Target, a PH domain-containing protein from Microbacteriaceae: MKNTDEINEWLSELKSERKSLVTKQMVLGNTGAMGALTWVLDTKADDEAVRLKINELEVKRNESMADEMAGVGYGAMIEALKWVLRPQ

Starting nanobody, numbered sequentially along the chain: QVQLQESGGGLVQAGGSLRLSCAASGSIFRIWNAGWYRQAPGKQRELVAAITDDGITKYANSVKGRFTISRDNAANTVYLQMNSLKPEDTAVYYCNVIVTLRRGLFASYWGQGTQVTVSS

In silico complex, binder last:
Amino acid sequence: MKNTDEINEWLSELKSERKSLVTKQMVLGNTGAMGALTWVLDTKADDEAVRLKINELEVKRNESMADEMAGVGYGAMIEALKWVLRPQ
Amino acid sequence: QVQLQESGGGLVQAGGSLRLSCAASGSIFRIWNAGWYRQAPGKQRELVAAITDDGITKYANSVKGRFTISRDNAANTVYLQMNSLKPEDTAVYYCNVIVTLRRGLFASYWGQGTQVTVSS
Repeated sequence: MKNTDEINEWLSELKSERKSLVTKQMVLGNTGAMGALTWVLDTKADDEAVRLKINELEVKRNESMADEMAGVGYGAMIEALKWVLRPQ
Repeated sequence: QVQLQESGGGLVQAGGSLRLSCAASGSIFRIWNAGWYRQAPGKQRELVAAITDDGITKYANSVKGRFTISRDNAANTVYLQMNSLKPEDTAVYYCNVIVTLRRGLFASYWGQGTQVTVSS
């Protein structure tokens, strides 16, 4: 898993980029990534907790495949959590 | 900077087949989700088929068994194979892609639409 410093570094980049985003989809994607990373930090999630959250989010994504905005939001959360699981 | 090029529409007799293509060009990392939507005159746009980055598909009940969505990730292209076409399939068909431009940056793009007309 990524460590706290790596997660905080990306979270800082997401905060910095947010004010320059121009579409609702980009803002939602930014919010989803930040929310996922913040959840990992706040709950001190371990590898198993992150894998379970990804599975939960994948189920929700599959249930909402007709919804463009849901696809963006779940996609951003899932991508961020998969990044957290990767070794260095 | 991303552009979608839709092709493959046209006029076809009932029972015929068409294959729609949607090619994404520009600076993208990957297509996350893709889908085909259609809109007939006086009706709301409806989902026809969708596909995820890992190949999970969903179809409208009215097209199950007749239409197949697929993707070629190396070509950034999404396809809709339409078999056993019916007059009720007559509509403008739109491609939608949700892409990642870079980590944490998602965007959504729509094609201009391609007419499909099925004559009886």

All structures and rankings here were computed rather than measured, so any statement about binding is a prediction.

## Step 1: Leu101Gln

Leu101Gln, in CDR3, ranked lower than the starting design. Both side chains only grazed target Met26, so the differences lay elsewhere. Binder Asp54 gained a salt bridge to target Arg61, but binder Trp32 stopped packing against that arginine, and binder Asn33 and Gly104 lost hydrogen bonds.

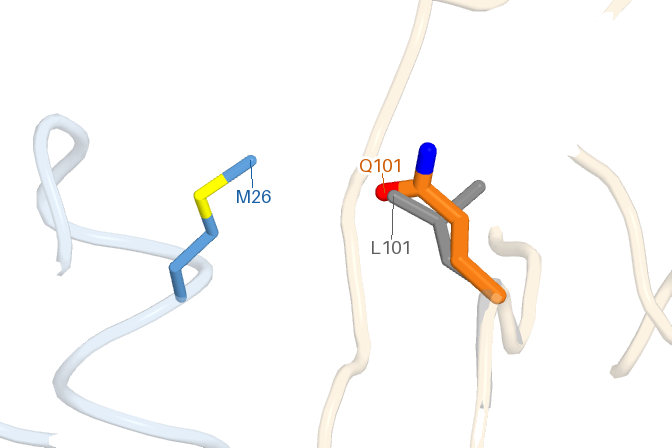
Leu101Gln near target Met26, with the old side chain gray, the new one orange and target residues blue. These views use one predicted model apiece and draw its polar contacts as dashes; the description keeps to bonds found in a majority of the models.

## Step 2: Trp32His

Trp32His, in CDR1, also ranked lower. The tryptophan had lain against target Arg61, Gly75 and Ile78, hydrogen-bonding to Arg61 and the Gly71 backbone. Histidine kept only a bond to Arg61 and contact with Gly75, its smaller ring apparently covering too little of this surface.

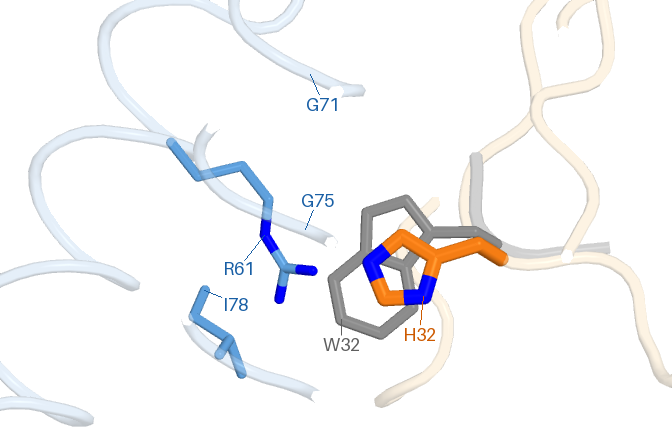
Trp32His with target Arg61, Gly71, Gly75 and Ile78.

## Step 3: Trp32Tyr/Leu101Asn

Trp32Tyr/Leu101Asn ranked far lower. The pair changed the CDR1 aromatic and put a polar group at the CDR3 position near target Met26. No reliable binding mode emerged, leaving no contacts from which to apportion blame.

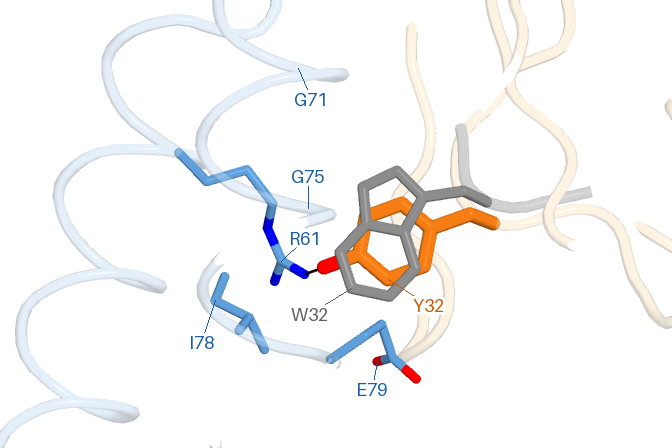
Trp32Tyr with target Arg61, Gly71, Gly75, Ile78 and Glu79.

## Step 4: Trp32Asn/Arg103Pro

With Trp32Asn/Arg103Pro, the design ranked lower. Asn32 merely brushed target Gly75 and Glu79. In CDR3, Arg103 had rested against target Trp10 and formed a salt bridge with Glu13, whereas proline hardly reached Trp10. Binder Asp54 and Thr100 picked up contacts with target Lys82 and Glu79, respectively, evidently without compensating.

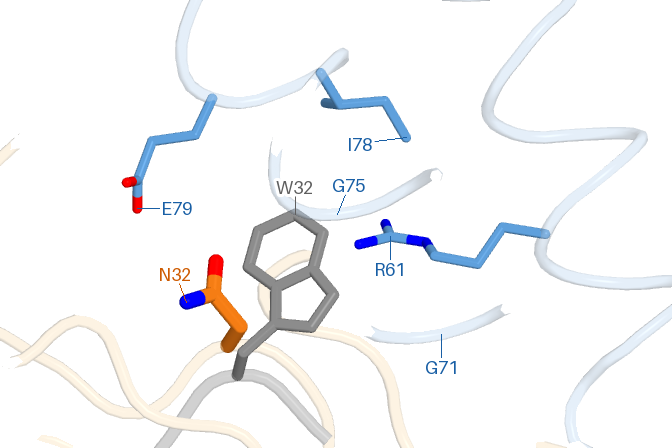
Trp32Asn with target Arg61, Gly71, Gly75, Ile78 and Glu79.

## Step 5: Arg103Leu

Arg103Leu ranked lower as a single mutation. Leucine still packed against target Trp10 and added Glu79 and Trp83, but could not pair with Glu13. The positive charge seemed to be worth more here than extra nonpolar contact.

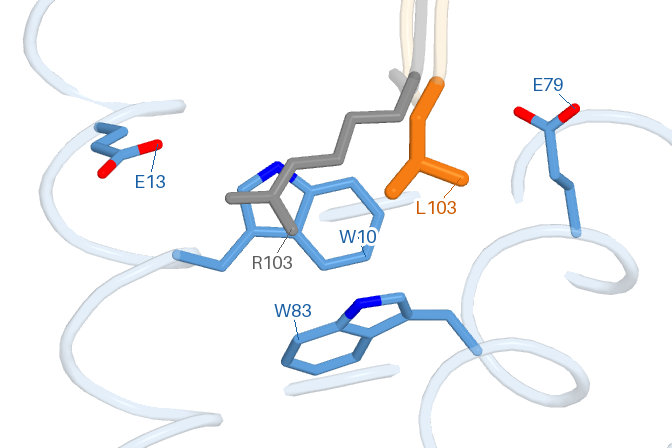
Arg103Leu with target Trp10, Glu13, Glu79 and Trp83.

## Step 6: Arg30Phe/Thr100Ile

Arg30Phe/Thr100Ile left the ranking essentially unchanged and was not kept. Phenylalanine gave up the CDR1 salt bridge to target Glu79, while isoleucine in CDR3 packed against that glutamate, which threonine had only skimmed. The effects may have cancelled, or both may have been small.

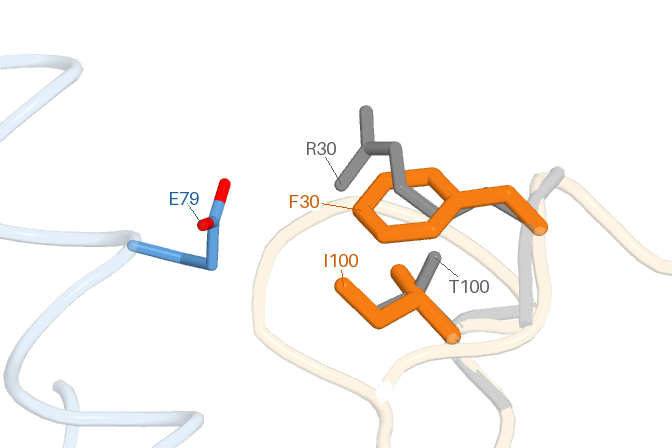
Arg30Phe/Thr100Ile around target Glu79.

## Step 7: Thr57Asn/Ile98Leu

Thr57Asn/Ile98Leu ranked far lower. In CDR2, position 57 lost a marginal contact with target Met65. In CDR3, Ile98 had fitted against target Glu68, Gly71 and Val72, and leucine retained only the latter two. Isoleucine's branching may suit this spot, but the mutations were not separated, and these modest changes hardly explain so large a drop.

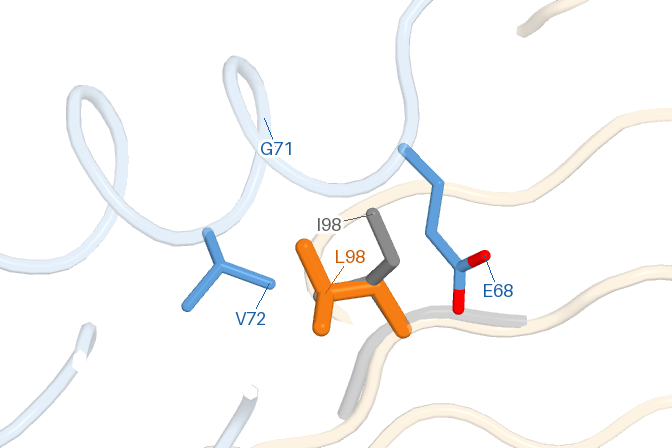
Ile98Leu with target Glu68, Gly71 and Val72.

## Step 8: Ile98Gly

Removing that side chain, with Ile98Gly, gave a design that ranked lower. Glycine made no persistent contact. Binder Trp32 now lay against target Gly71 and Val72, as though filling the vacancy, and gave up its packing on Arg61 and Ile78.

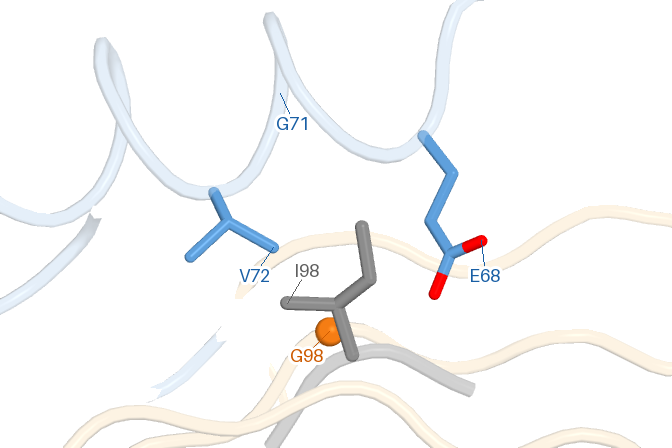
Ile98Gly with target Glu68, Gly71 and Val72.

## Step 9: Phe106Trp

Phe106Trp, in CDR3, ranked higher and became the current lead. Phenylalanine had contacted target Gly75, Ala76 and Glu79. Tryptophan gave up Gly75, kept the other two, reached target Gly29, Asn30 and Ala33, and hydrogen-bonded to Glu79. Small helical residues such as glycine and alanine leave room for a broad ring, and the indole offers a donor that phenylalanine lacks, which together probably explain the gain.

Elsewhere, binder Thr100 bonded to target Glu79, binder Ala107 met target Met26, and binder Asp54 paired with target Arg61. The backbone bond from binder Gly104 to Glu79 vanished, as it had in several lower-ranked variants, so it was apparently dispensable.

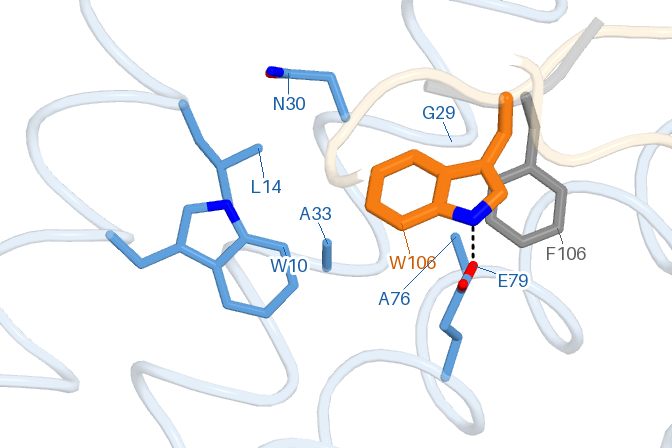
Phe106Trp with target Trp10, Leu14, Gly29, Asn30, Ala33, Ala76 and Glu79.

## Step 10: Ala50Met/Gly104Glu

Ala50Met/Gly104Glu ranked far lower than the current lead. Methionine in CDR2 contacted target Met65, as alanine had. Glutamate pressed against target Trp10 and Leu14, where glycine had made little contact, and put negative charge on a loop facing target Glu13 and Glu17. The nanobody shifted, losing the new bonds from its Asp54 and Thr100. Crowding at either site, or charge repulsion, could have been responsible.

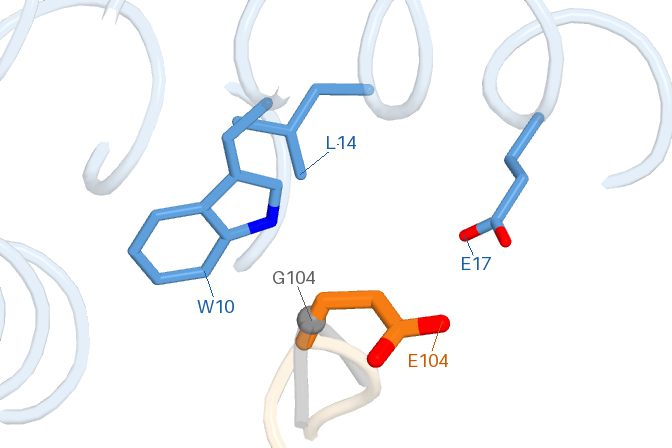
Gly104Glu with target Trp10, Leu14 and Glu17.

## Step 11: Trp32Thr/Ala50Val

Trp32Thr/Ala50Val likewise ranked far lower. In the current lead, Trp32 packed against target Ile78 and Glu79 and bonded to the latter, which threonine scarcely reached. Valine kept the contact with target Met65, but binder Thr52 lost its own, and binder Tyr37 lost its bond to the target Ala66 backbone. Position 50 may have little room, although neither enlargement there was tested alone.

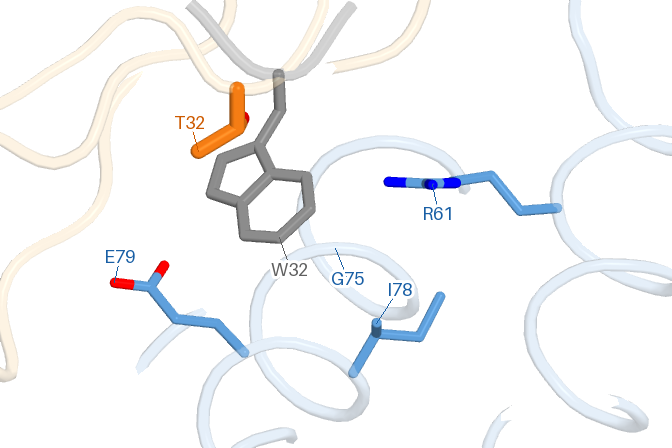
Trp32Thr with target Arg61, Gly75, Ile78 and Glu79.

## Step 12: Ile98Pro

Ile98Pro ranked far lower. Of the isoleucine's contacts with target Glu68, Gly71 and Val72, only a faint one with Val72 survived. Binder Trp32, Tyr37 and Thr52 also lost interactions, so proline, which restricts the backbone and lacks an amide hydrogen, may have distorted the base of CDR3.

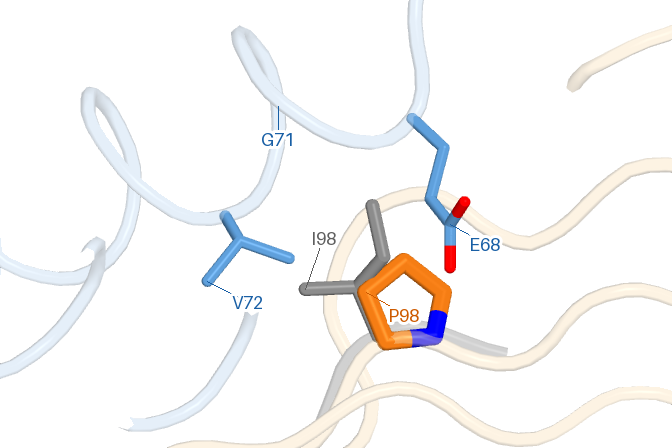
Ile98Pro with target Glu68, Gly71 and Val72.

## Step 13: Ile51Phe/Arg103Tyr

Ile51Phe/Arg103Tyr ranked far lower, and the complex could not be modelled with confidence. Tyrosine removed the charge that had paired with target Glu13, while phenylalanine enlarged a CDR2 residue with almost no target contact. Either could have contributed.

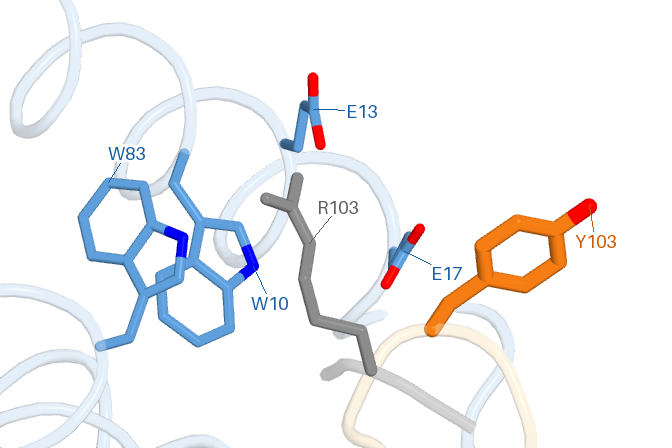
Arg103Tyr laid onto the earlier design's pose, with target Trp10, Glu13, Glu17 and Trp83.

## Step 14: Trp32Asn/Asn33Gln

Trp32Asn/Asn33Gln ranked higher, and both CDR1 mutations were carried into the current lead. Asn32 surrendered the tryptophan's contacts, remaining only loosely near target Arg61 and Glu79. Gln33, one methylene longer than asparagine, exchanged a hydrogen bond to target Arg61 for one to the Met65 backbone.

That anchor on the target's loop may have helped, but neither mutation was tested alone. Trp32Asn had appeared in a lower-ranked pair in step 4, before Trp106 arrived, so the value of the tryptophan at 32 seemed to depend on context.

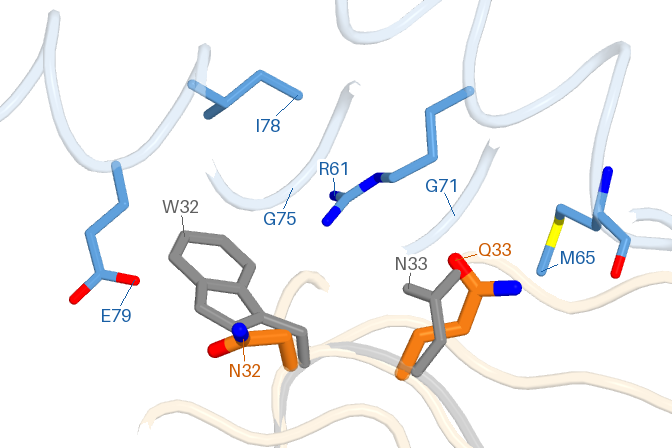
Trp32Asn/Asn33Gln with target Arg61, Met65, Gly71, Gly75, Ile78 and Glu79.

## Step 15: Thr52Val

Thr52Val, in CDR2, ranked level with the current lead and was set aside. The similarly shaped side chains both packed against target Arg61 and Met65, suggesting that shape mattered more than the hydroxyl.

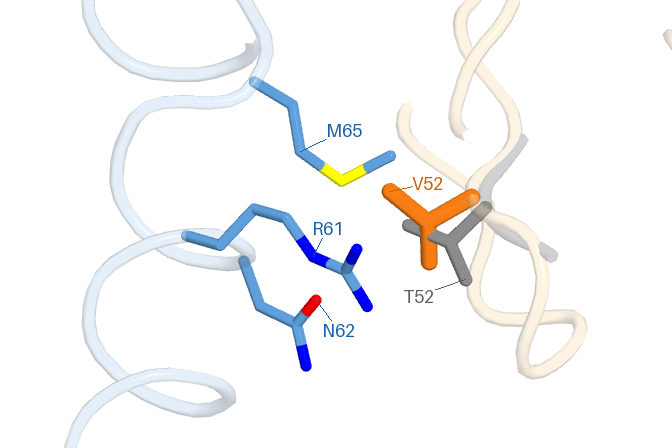
Thr52Val with target Arg61, Asn62 and Met65.

## Step 16: Arg103Asn

Arg103Asn ranked lower. The short, neutral side chain held neither target Trp10 nor Glu13, and neighbouring binder Arg102 lost its salt bridge to target Glu17. Binder Ala107 and Ser108 also shed contacts, although Leu105 gained one with target Leu21. Arginine's reach and charge probably helped seat this whole stretch of CDR3.

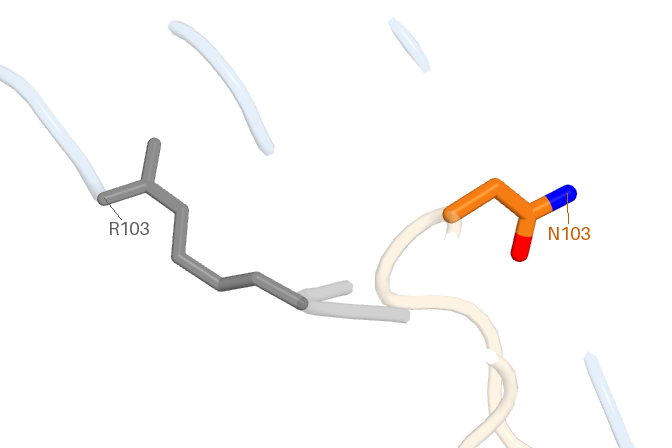
Arg103Asn with the old binder laid onto the new pose, and no target residue close enough to draw.

## Step 17: Gln33Tyr

The Gln33Tyr variant ranked lower. Tyrosine preserved the bond to the target Met65 backbone and added packing against that residue, but binder Thr52 lost its Met65 contact. The ring may simply have displaced a useful neighbour.

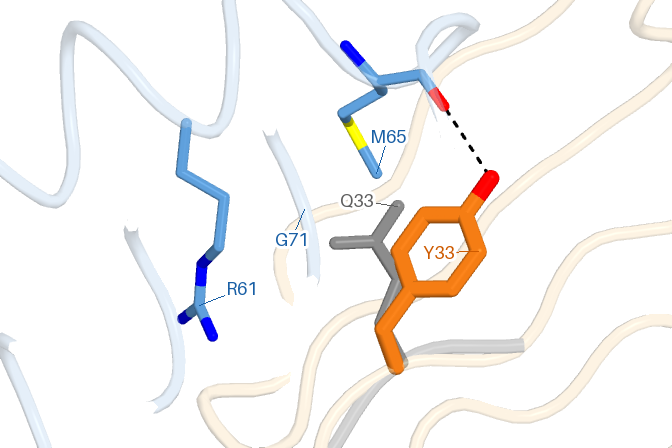
Gln33Tyr with target Arg61, Met65 and Gly71.

## Step 18: Ile56Val

Ile56Val, in CDR2, ranked about the same and was not retained. Both residues lay against target Asn62, so isoleucine's extra carbon appeared to add little.

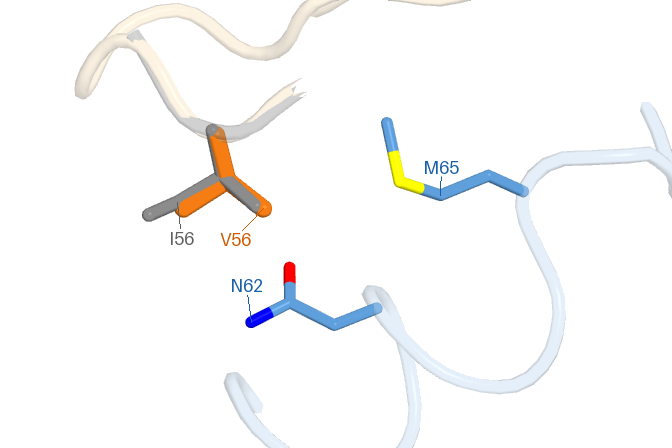
Ile56Val with target Asn62 and Met65.

## Step 19: Leu101Ile

Leu101Ile made no real difference to the ranking, and the current lead stood. Isoleucine lost leucine's glancing contact with target Met26, which was evidently unimportant.

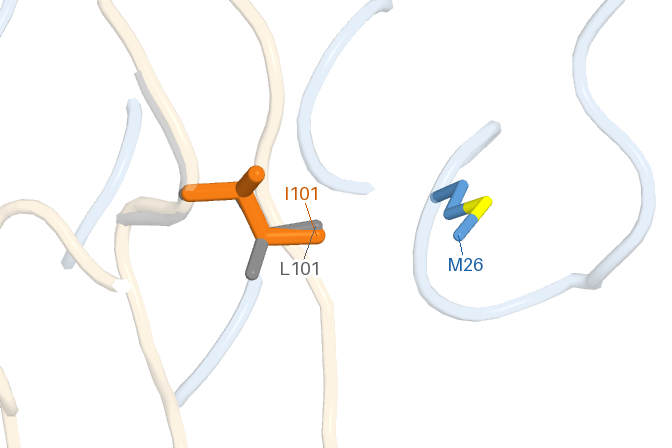
Leu101Ile near target Met26.

## What this target wants from a binder

The best design came from step 14 and carried Trp32Asn/Asn33Gln/Phe106Trp. It ranked far higher than the start, with a confidently predicted interface.

Its sequence: QVQLQESGGGLVQAGGSLRLSCAASGSIFRINQAGWYRQAPGKQRELVAAITDDGITKYANSVKGRFTISRDNAANTVYLQMNSLKPEDTAVYYCNVIVTLRRGLWASYWGQGTQVTVSS

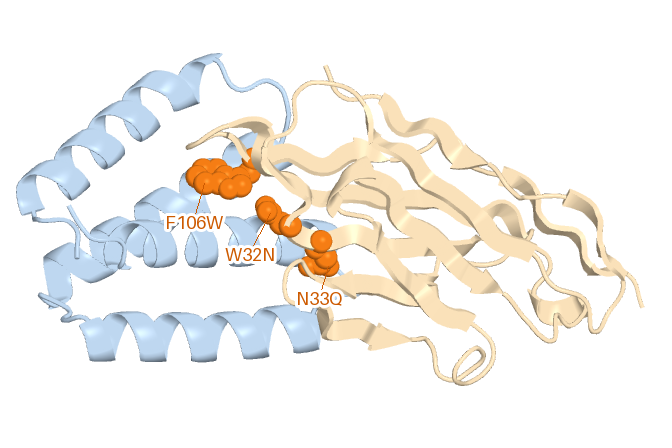
The final complex, with the target pale blue, the binder pale orange and side chains that differ from the start as orange spheres.

The predictions favored a large aromatic with a hydrogen-bond donor at binder position 106, reaching target Leu14, Gly29, Asn30, Ala33 and Ala76 and bonding to Glu79. They also favored isoleucine at 98 against target Gly71 and Val72, and arginine at 103 against target Trp10 and Glu13. Binder Arg102 paired with target Glu17, while Ser108 and framework Trp110 bonded to target Glu68, though those three positions were never varied.

Around target Met65, the preferred arrangement combined backbone hydrogen bonds from binder Gln33 and Tyr37 with compact side chains at 50 and 52, while binder Asp53 and Asp54 paired with target Arg61. Asparagine served at 32 alongside Gln33 and Trp106, and conservative swaps were tolerated at 52, 56 and 101.

The modelled results argued against removing the charge at 103, placing glycine or proline at 98, tyrosine at 33 or glutamine at 101. Larger residues at 50 and 51 and glutamate at 104 were also suspect, but appeared only in pairs. Added contacts did not help when they came at the cost of a salt bridge at 103 or a neighbour's fit against target Met65.